Designing a minibinder against a YbaK/aminoacyl-tRNA synthetase-associated domain-containing protein

The target is a YbaK/aminoacyl-tRNA synthetase-associated domain-containing protein from Actinomycetota.

Target sequence: MRAPHEITQPLPSPADAVFDNALGVVQNTKNLQILAVHTQGRKLVALEKAKMSNPKIYVVGVDDAEGKGQLHVVVGSDPRTRKALMDGKFNKTAAEKYVAAVEAAASGSAPAPSTPVANHYMQKKNQIPWEDANVEPEIDLGFSWLGLVAHMH

Starting binder sequence: QPSLSPEEIEFDRNGMRVLFDEYGIKDEKVWQEKLDRYGAAVEAGEEERFREEFEAFLDEQAALAAAAQ

The predicted pose of the binder on its target:
Amino acid sequence: MRAPHEITQPLPSPADAVFDNALGVVQNTKNLQILAVHTQGRKLVALEKAKMSNPKIYVVGVDDAEGKGQLHVVVGSDPRTRKALMDGKFNKTAAEKYVAAVEAAASGSAPAPSTPVANHYMQKKNQIPWEDANVEPEIDLGFSWLGLVAHMH
Amino acid sequence: QPSLSPEEIEFDRNGMRVLFDEYGIKDEKVWQEKLDRYGAAVEAGEEERFREEFEAFLDEQAALAAAAQ
Repeated sequence: MRAPHEITQPLPSPADAVFDNALGVVQNTKNLQILAVHTQGRKLVALEKAKMSNPKIYVVGVDDAEGKGQLHVVVGSDPRTRKALMDGKFNKTAAEKYVAAVEAAASGSAPAPSTPVANHYMQKKNQIPWEDANVEPEIDLGFSWLGLVAHMH
Repeated sequence: QPSLSPEEIEFDRNGMRVLFDEYGIKDEKVWQEKLDRYGAAVEAGEEERFREEFEAFLDEQAALAAAAQ
């Protein structure tokens, strides 16, 4: 991942509820597309395409910390895309907006209801079952990403 | 390695234009000054120093907007 920006945000809700909000924000945002989702593993990868800037990759995970969810978000660029001067700024702004949207959904101030989805990852237009949350699925990215959200605790 | 290609320069300029819009910067003189400063930085091999300056400018604009609310 090139030019990453990482945010860790504790939230007052249980981890599964925090993940529901994280998923709901992706599902309710027009230019975000799920690349991989595993609900029990509380892991999510999304793609944001833009016309005038590099696509952004969101790698999202939620840990349980003493009965409360810890939201982990990393936003960055695929190393296979051209470098752009402002990639880091775009990725930081995107991460901040995403975390704020999840917080707003969790508080009920800007609801983003999730739609049930089977555990899967994308290869082109095909949904492939994602069986083991600890095995990184083969999605079309120029970097390994599971380690960014592989929290055991 | 080679300096930036014309295509890479134009892509960076477009990224700056998106940020002007996102930050509500409407003054065309400010746009032109920053875009000219980017061009000079590319010619001088100082793109990273320009990036730091431009990000600081944007952060200042965001802080001014938040204080006005």

All structures and effects on binding described here are computed, not measured.

What happens when the first trial changes Phe11 to Trp in the binder's first helix? Predicted binding stays about the same, so the starting design remains the best design so far. Phe11 lies against the target's Met52, Ser53, Asn54 and Ala84, while the larger Trp keeps only Met52 and Ser53. The site seems to tolerate either ring.

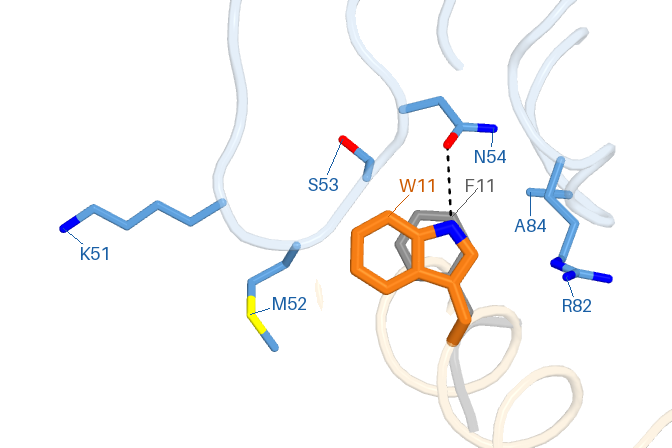
Phe11 (gray) to Trp (orange), with target Lys51, Met52, Ser53, Asn54, Arg82 and Ala84 in blue. Only one of the repeated predictions is pictured each time, with dashes for its possible hydrogen bonds; the text goes by what most predictions agree on, which may be fewer bonds.

What about Leu19 to Ile in the first helix with Phe50 to Asp in the third? The pair is predicted to impair binding severely and is dropped. Ile19 still meets the target's Met86, Lys89 and Phe90, but Asp50 hardly reaches target Leu85, where Phe50 rested. Binder Val18 also loses its contacts. Putting a charge beside a hydrophobic leucine is a plausible cause, though neither substitution is tested alone.

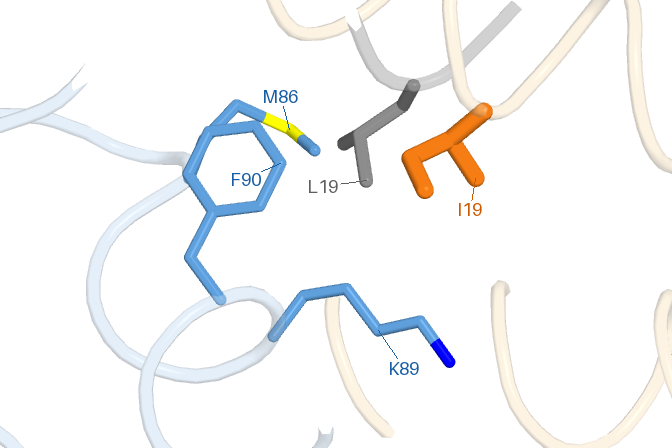
Leu19 to Ile, with target Met86, Lys89 and Phe90.

How does Asp12 to Ser in the first helix fare with Arg51 to Lys in the third? Binding is predicted to hold steady, and neither is kept. Like Asp, Ser12 hydrogen-bonds to the backbone of target Leu85, and Lys51 leans on that leucine as Arg did. Both roles survive, which may explain the tolerance.

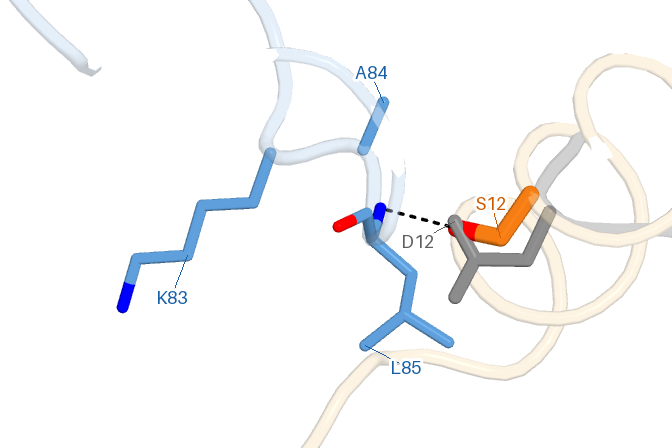
Asp12 to Ser, with target Lys83, Ala84 and Leu85.

Does changing Asn14 to Met in the first helix matter? It leaves predicted binding essentially unchanged, and Asn stays. Either side chain touches target Met52, so a more hydrophobic partner here apparently adds little.

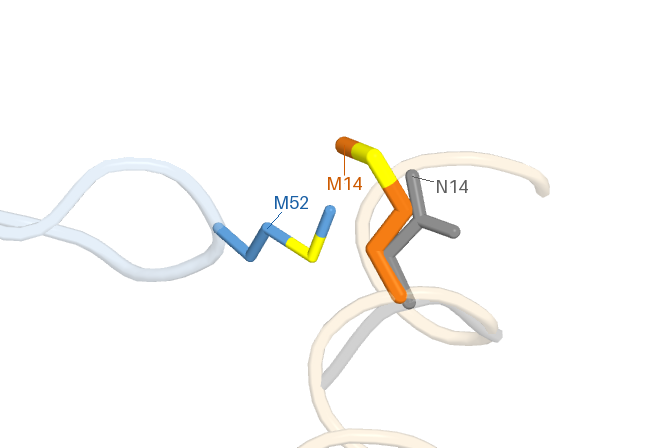
Asn14 to Met, with target Met52.

What follows from Val18 to Phe and Glu22 to Asp, both in the first helix? Together they are predicted to diminish binding and are set aside. Val18 spans the target's Met52 and Phe90, whereas Phe reaches only Phe90. The shorter Asp22 loses a glancing contact with that same ring. Either loss could contribute.

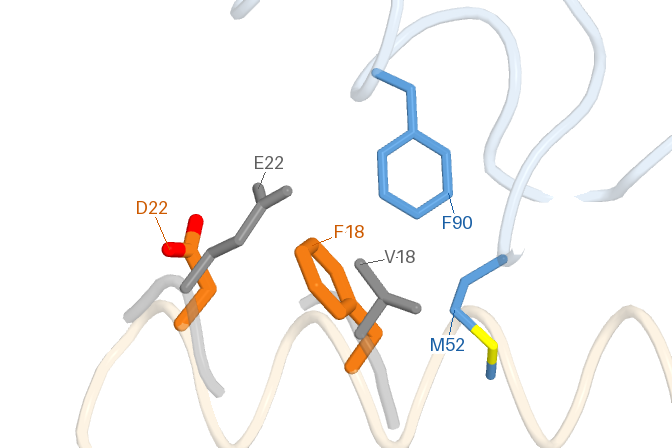
Val18 to Phe and Glu22 to Asp, with target Met52 and Phe90.

What if Asp12 to Val is paired with Glu55 to Met in the third helix? This is predicted to impair binding greatly and is rejected. The binder can no longer be placed reliably, so its new contacts are unknown. Valine's side chain cannot hydrogen-bond to target Leu85, and methionine removes a negative charge near target Lys89, both possible causes.

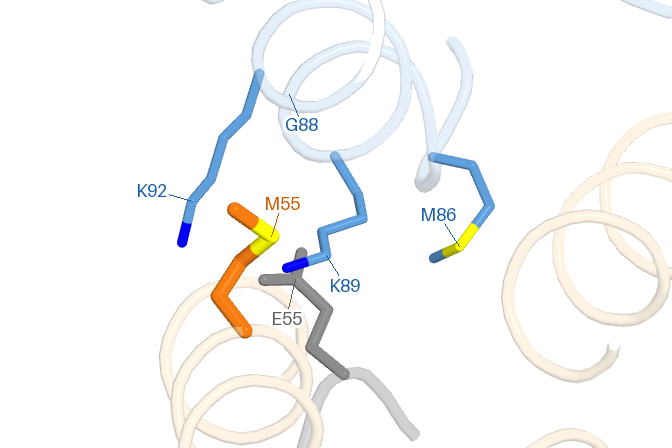
Glu55 to Met, with target Met86, Gly88, Lys89 and Lys92.

How does the design respond to Leu58 to Glu in the third helix? The substitution is predicted to diminish binding sharply, so Leu stays. Leu58 only grazes target Lys89, yet with Glu no dependable bound arrangement emerges. That faint contact does not explain the loss; perhaps the leucine supports the binder's own fold.

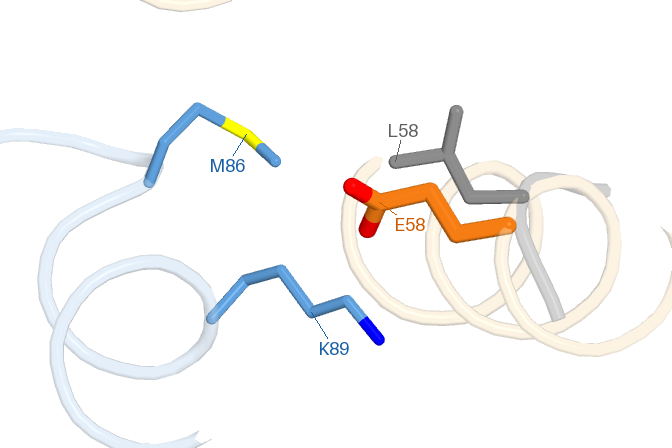
Leu58 to Glu, with target Met86 and Lys89.

What comes of Phe54 to Leu and Glu55 to Ala, neighbors in the third helix? They are predicted to impair binding heavily and are discarded. Leu54 still touches target Met86, but Ala55 largely gives up glutamate's contacts with Met86 and Lys89. Binder Tyr23 also loses its hydrogen bond to that lysine. The smaller side chains probably cover this patch less well.

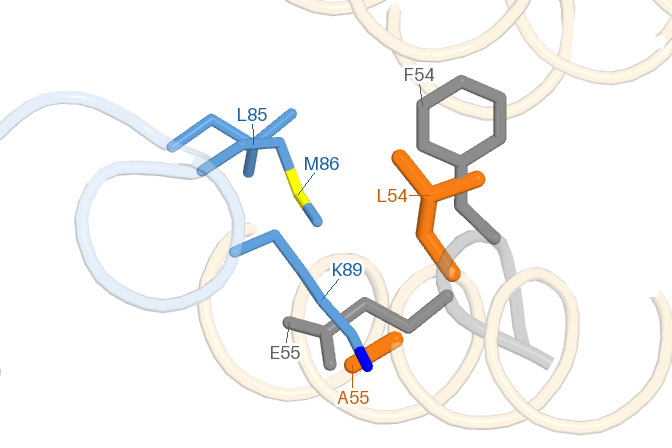
Phe54 to Leu and Glu55 to Ala, with target Leu85, Met86 and Lys89.

And Phe11 to Tyr with Leu19 to Gln? This trial is predicted to diminish binding greatly, and neither substitution is retained. Tyr11 loses the target's Asn54 and Ala84, and Gln19 loses target Phe90. Trp11 shed the same contacts as Tyr without harm, which suggests, without proving, that polar Gln suits this largely hydrophobic patch poorly.

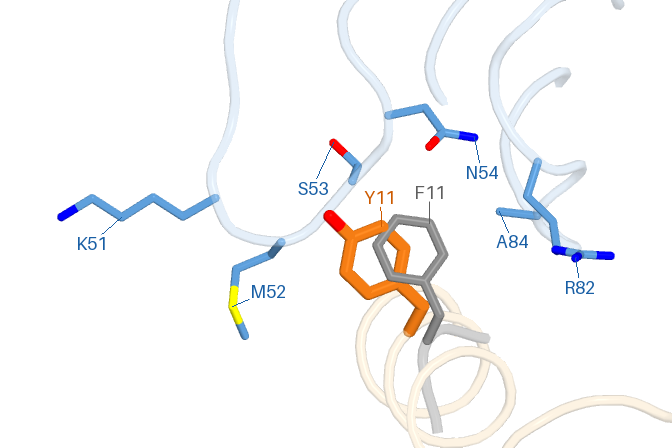
Phe11 to Tyr, with target residues including Met52, Ser53, Asn54 and Ala84.

What does Val30 to Ile do in the second helix? Predicted binding is much as before, and Val remains. Neither side chain makes lasting contact with the target.

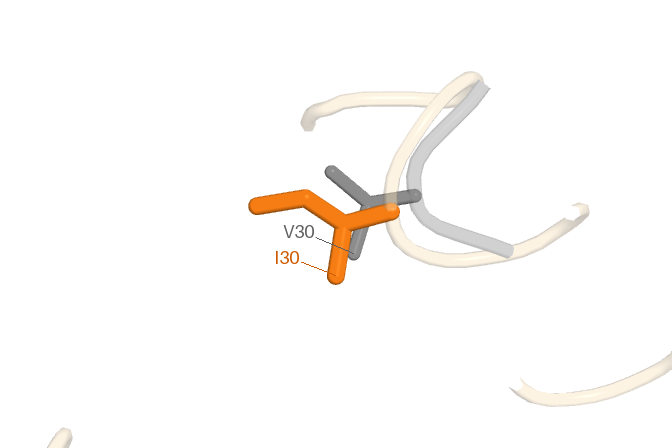
Val30 to Ile, with no target residue near enough to show.

What is the effect of Glu55 to Trp? It is predicted to impair binding severely and is not adopted. Trp keeps target Lys89 but trades Met86 for Gly88, while binder Phe50 loses target Leu85. This isolates position 55 as sensitive, possibly to added bulk, lost charge or both.

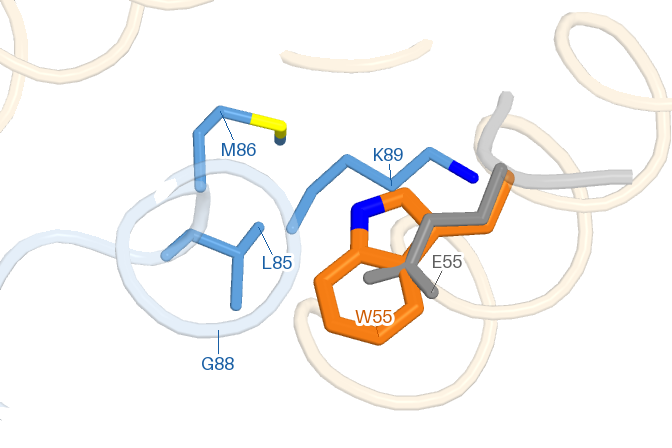
Glu55 to Trp, with target Leu85, Met86, Gly88 and Lys89.

How do Asp12 to Phe and Arg51 to Leu fare together? They are predicted to diminish binding steeply and are dropped. Both original residues touch target Leu85, and the variant has no trustworthy placement. Like Val, Phe cannot make the side-chain hydrogen bond that Asp and Ser offer, although Leu51 may share responsibility.

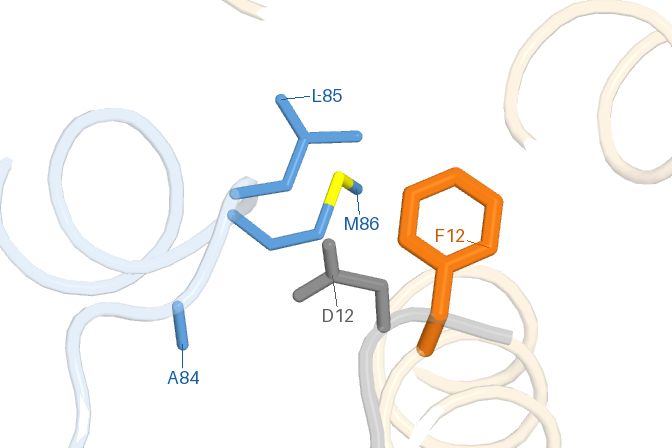
Asp12 to Phe, with target Ala84, Leu85 and Met86.

What about Glu47 to Thr in the third helix? It is predicted to improve binding, giving a new best design so far. Both Glu and Thr merely brush target Leu85, but binder Met16 now settles against that leucine. The benefit may be indirect, since the contacts at position 47 do not explain it.

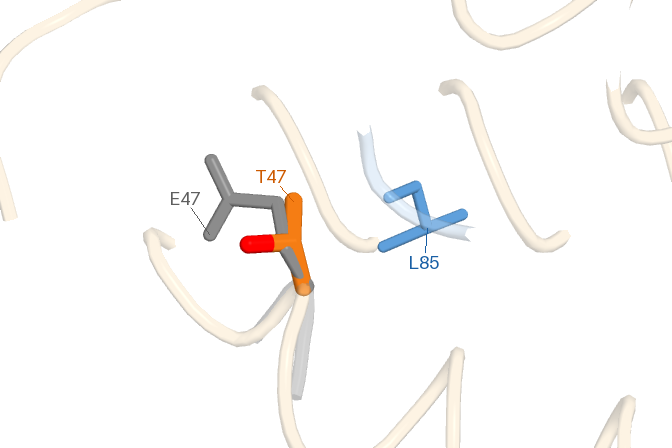
Glu47 to Thr, with target Leu85.

With Thr47 carried forward, what do Tyr23 to Phe in the first helix and Glu48 to Asp in the third do? They are predicted to boost binding, and both join the best design so far. Lacking the hydroxyl that hydrogen-bonded to target Lys89, Phe23 rests against the lysine, perhaps along its hydrocarbon stem. Binder Met16 gains target Met86, while position 48 stays off the interface. Neither substitution can be credited alone.

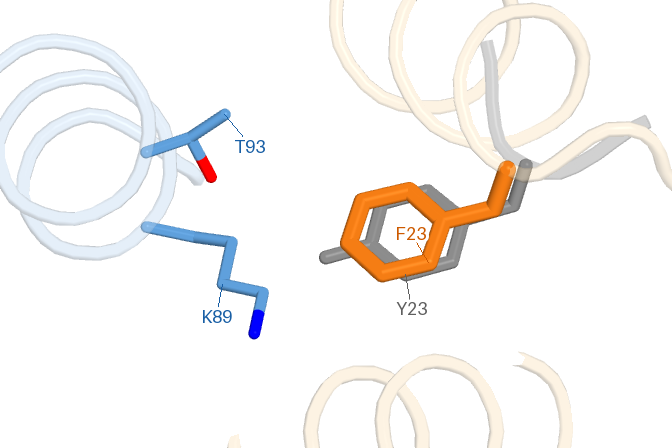
Tyr23 to Phe, with target Lys89 and Thr93.

Does Glu33 to Asp in the second helix make a difference? No real change in binding is predicted, and Glu stays. The charge is conserved, and neither residue steadily engages the target.

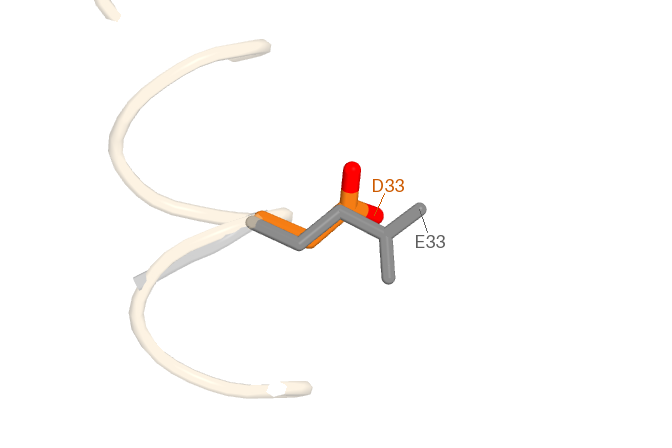
Glu33 to Asp, with no target residue close enough to draw.

What happens with Gly24 to Ser in a loop and Phe57 to Leu in the third helix? Predicted binding stays level, so neither is carried forward. Both positions lack persistent target contacts before and after.

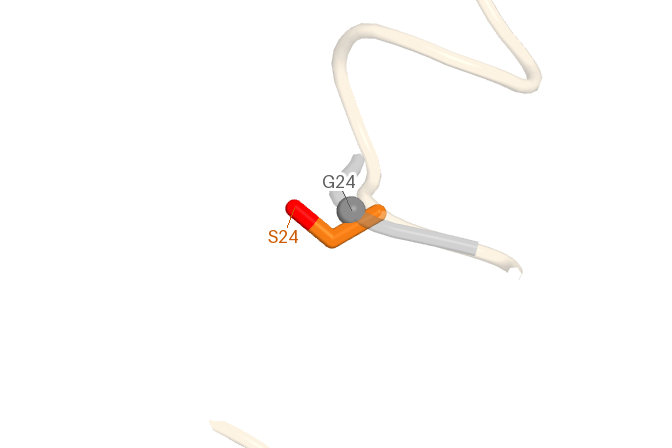
Gly24 to Ser, with no target residue in range.

How does Glu7 to His in the first helix turn out? Binding is predicted to be about the same, and Glu is retained. Either residue only skims target Arg82, suggesting that a negative charge here contributes little.

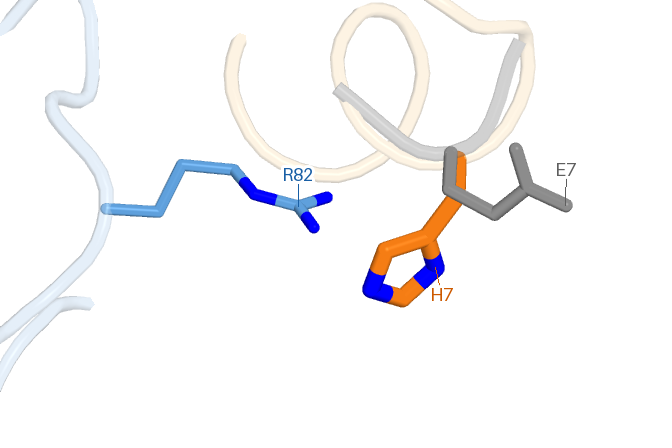
Glu7 to His, with target Arg82.

What results from Arg51 to Lys with Glu55 to Lys? The combination is predicted to impair binding greatly and is rejected. The original residues contact the target's Leu85, Met86 and Lys89 between them, but the variant's placement is uncertain. Lys51 was tolerated alongside Ser12, so repulsion between binder Lys55 and target Lys89 is the likelier cause.

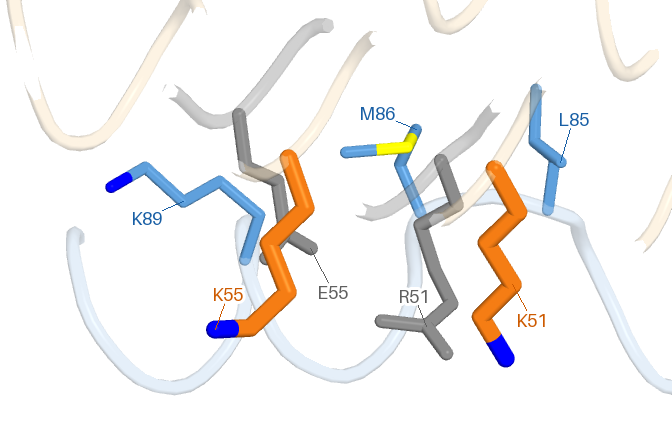
Arg51 to Lys and Glu55 to Lys, with target Leu85, Met86 and Lys89.

And Leu19 to Ile with Phe54 to Ser? These are predicted to diminish binding and are not kept. Ile19 again preserves leucine's contacts, but small, polar Ser54 scarcely reaches target Met86, where the ring had rested. Binder Met16 and Glu55 lose Met86 too. Uncovering that methionine may be the cost, although Ile19, never tested alone, could contribute.

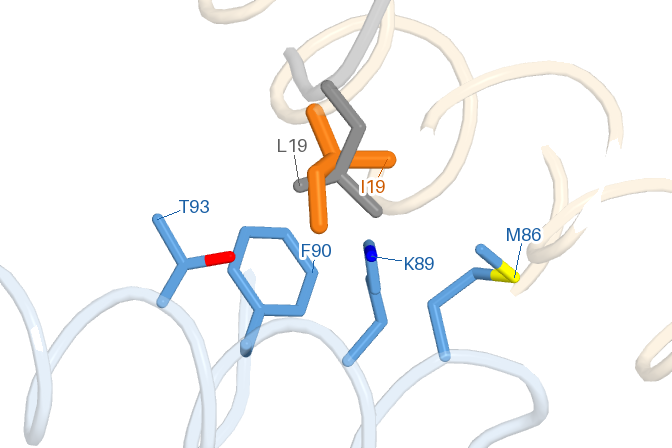
Leu19 to Ile, with target Met86, Lys89, Phe90 and Thr93.

The best design overall carries Tyr23 to Phe, Glu47 to Thr and Glu48 to Asp. Together these are predicted to improve binding greatly over the start, and the interface is modelled with confidence.

Final binder sequence: QPSLSPEEIEFDRNGMRVLFDEFGIKDEKVWQEKLDRYGAAVEAGETDRFREEFEAFLDEQAALAAAAQ

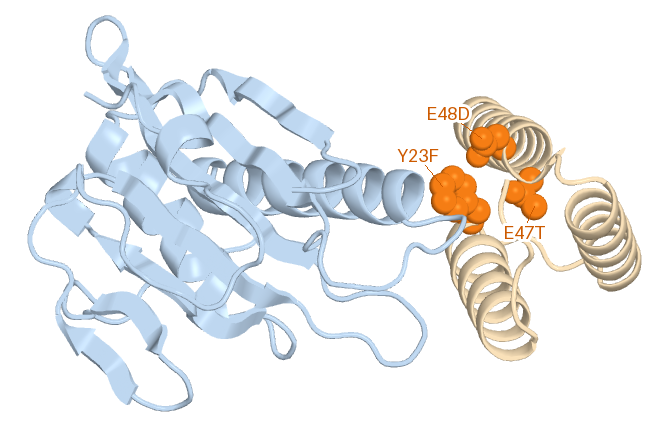
The final complex, with the target pale blue, the binder pale orange and the substituted side chains as orange spheres.

The predictions favor a binder whose first and third helices cover the target's Met52, Leu85, Met86 and Phe90 with largely hydrophobic side chains. On the binder, that means an aromatic ring at 11, compact Val at 18, Leu at 19 and Phe at 50 and 54, supported by Met16, Tyr38 and a long side chain at 51. Position 12 appears to need a small hydrogen-bonding residue, Asp or Ser, for the backbone of target Leu85. Around target Lys89, the favored binder residues are Phe23, Glu55, Leu58 and Asp59, which forms a salt bridge with it. At the margin, Thr is preferred to Glu at 47.

The predictions argue against replacing binder Glu55 or putting Glu at 58. Less certainly, because the evidence comes from paired substitutions, they also disfavor hydrophobic residues at 12, extra bulk at 18, and polar residues at 19, 50 or 54.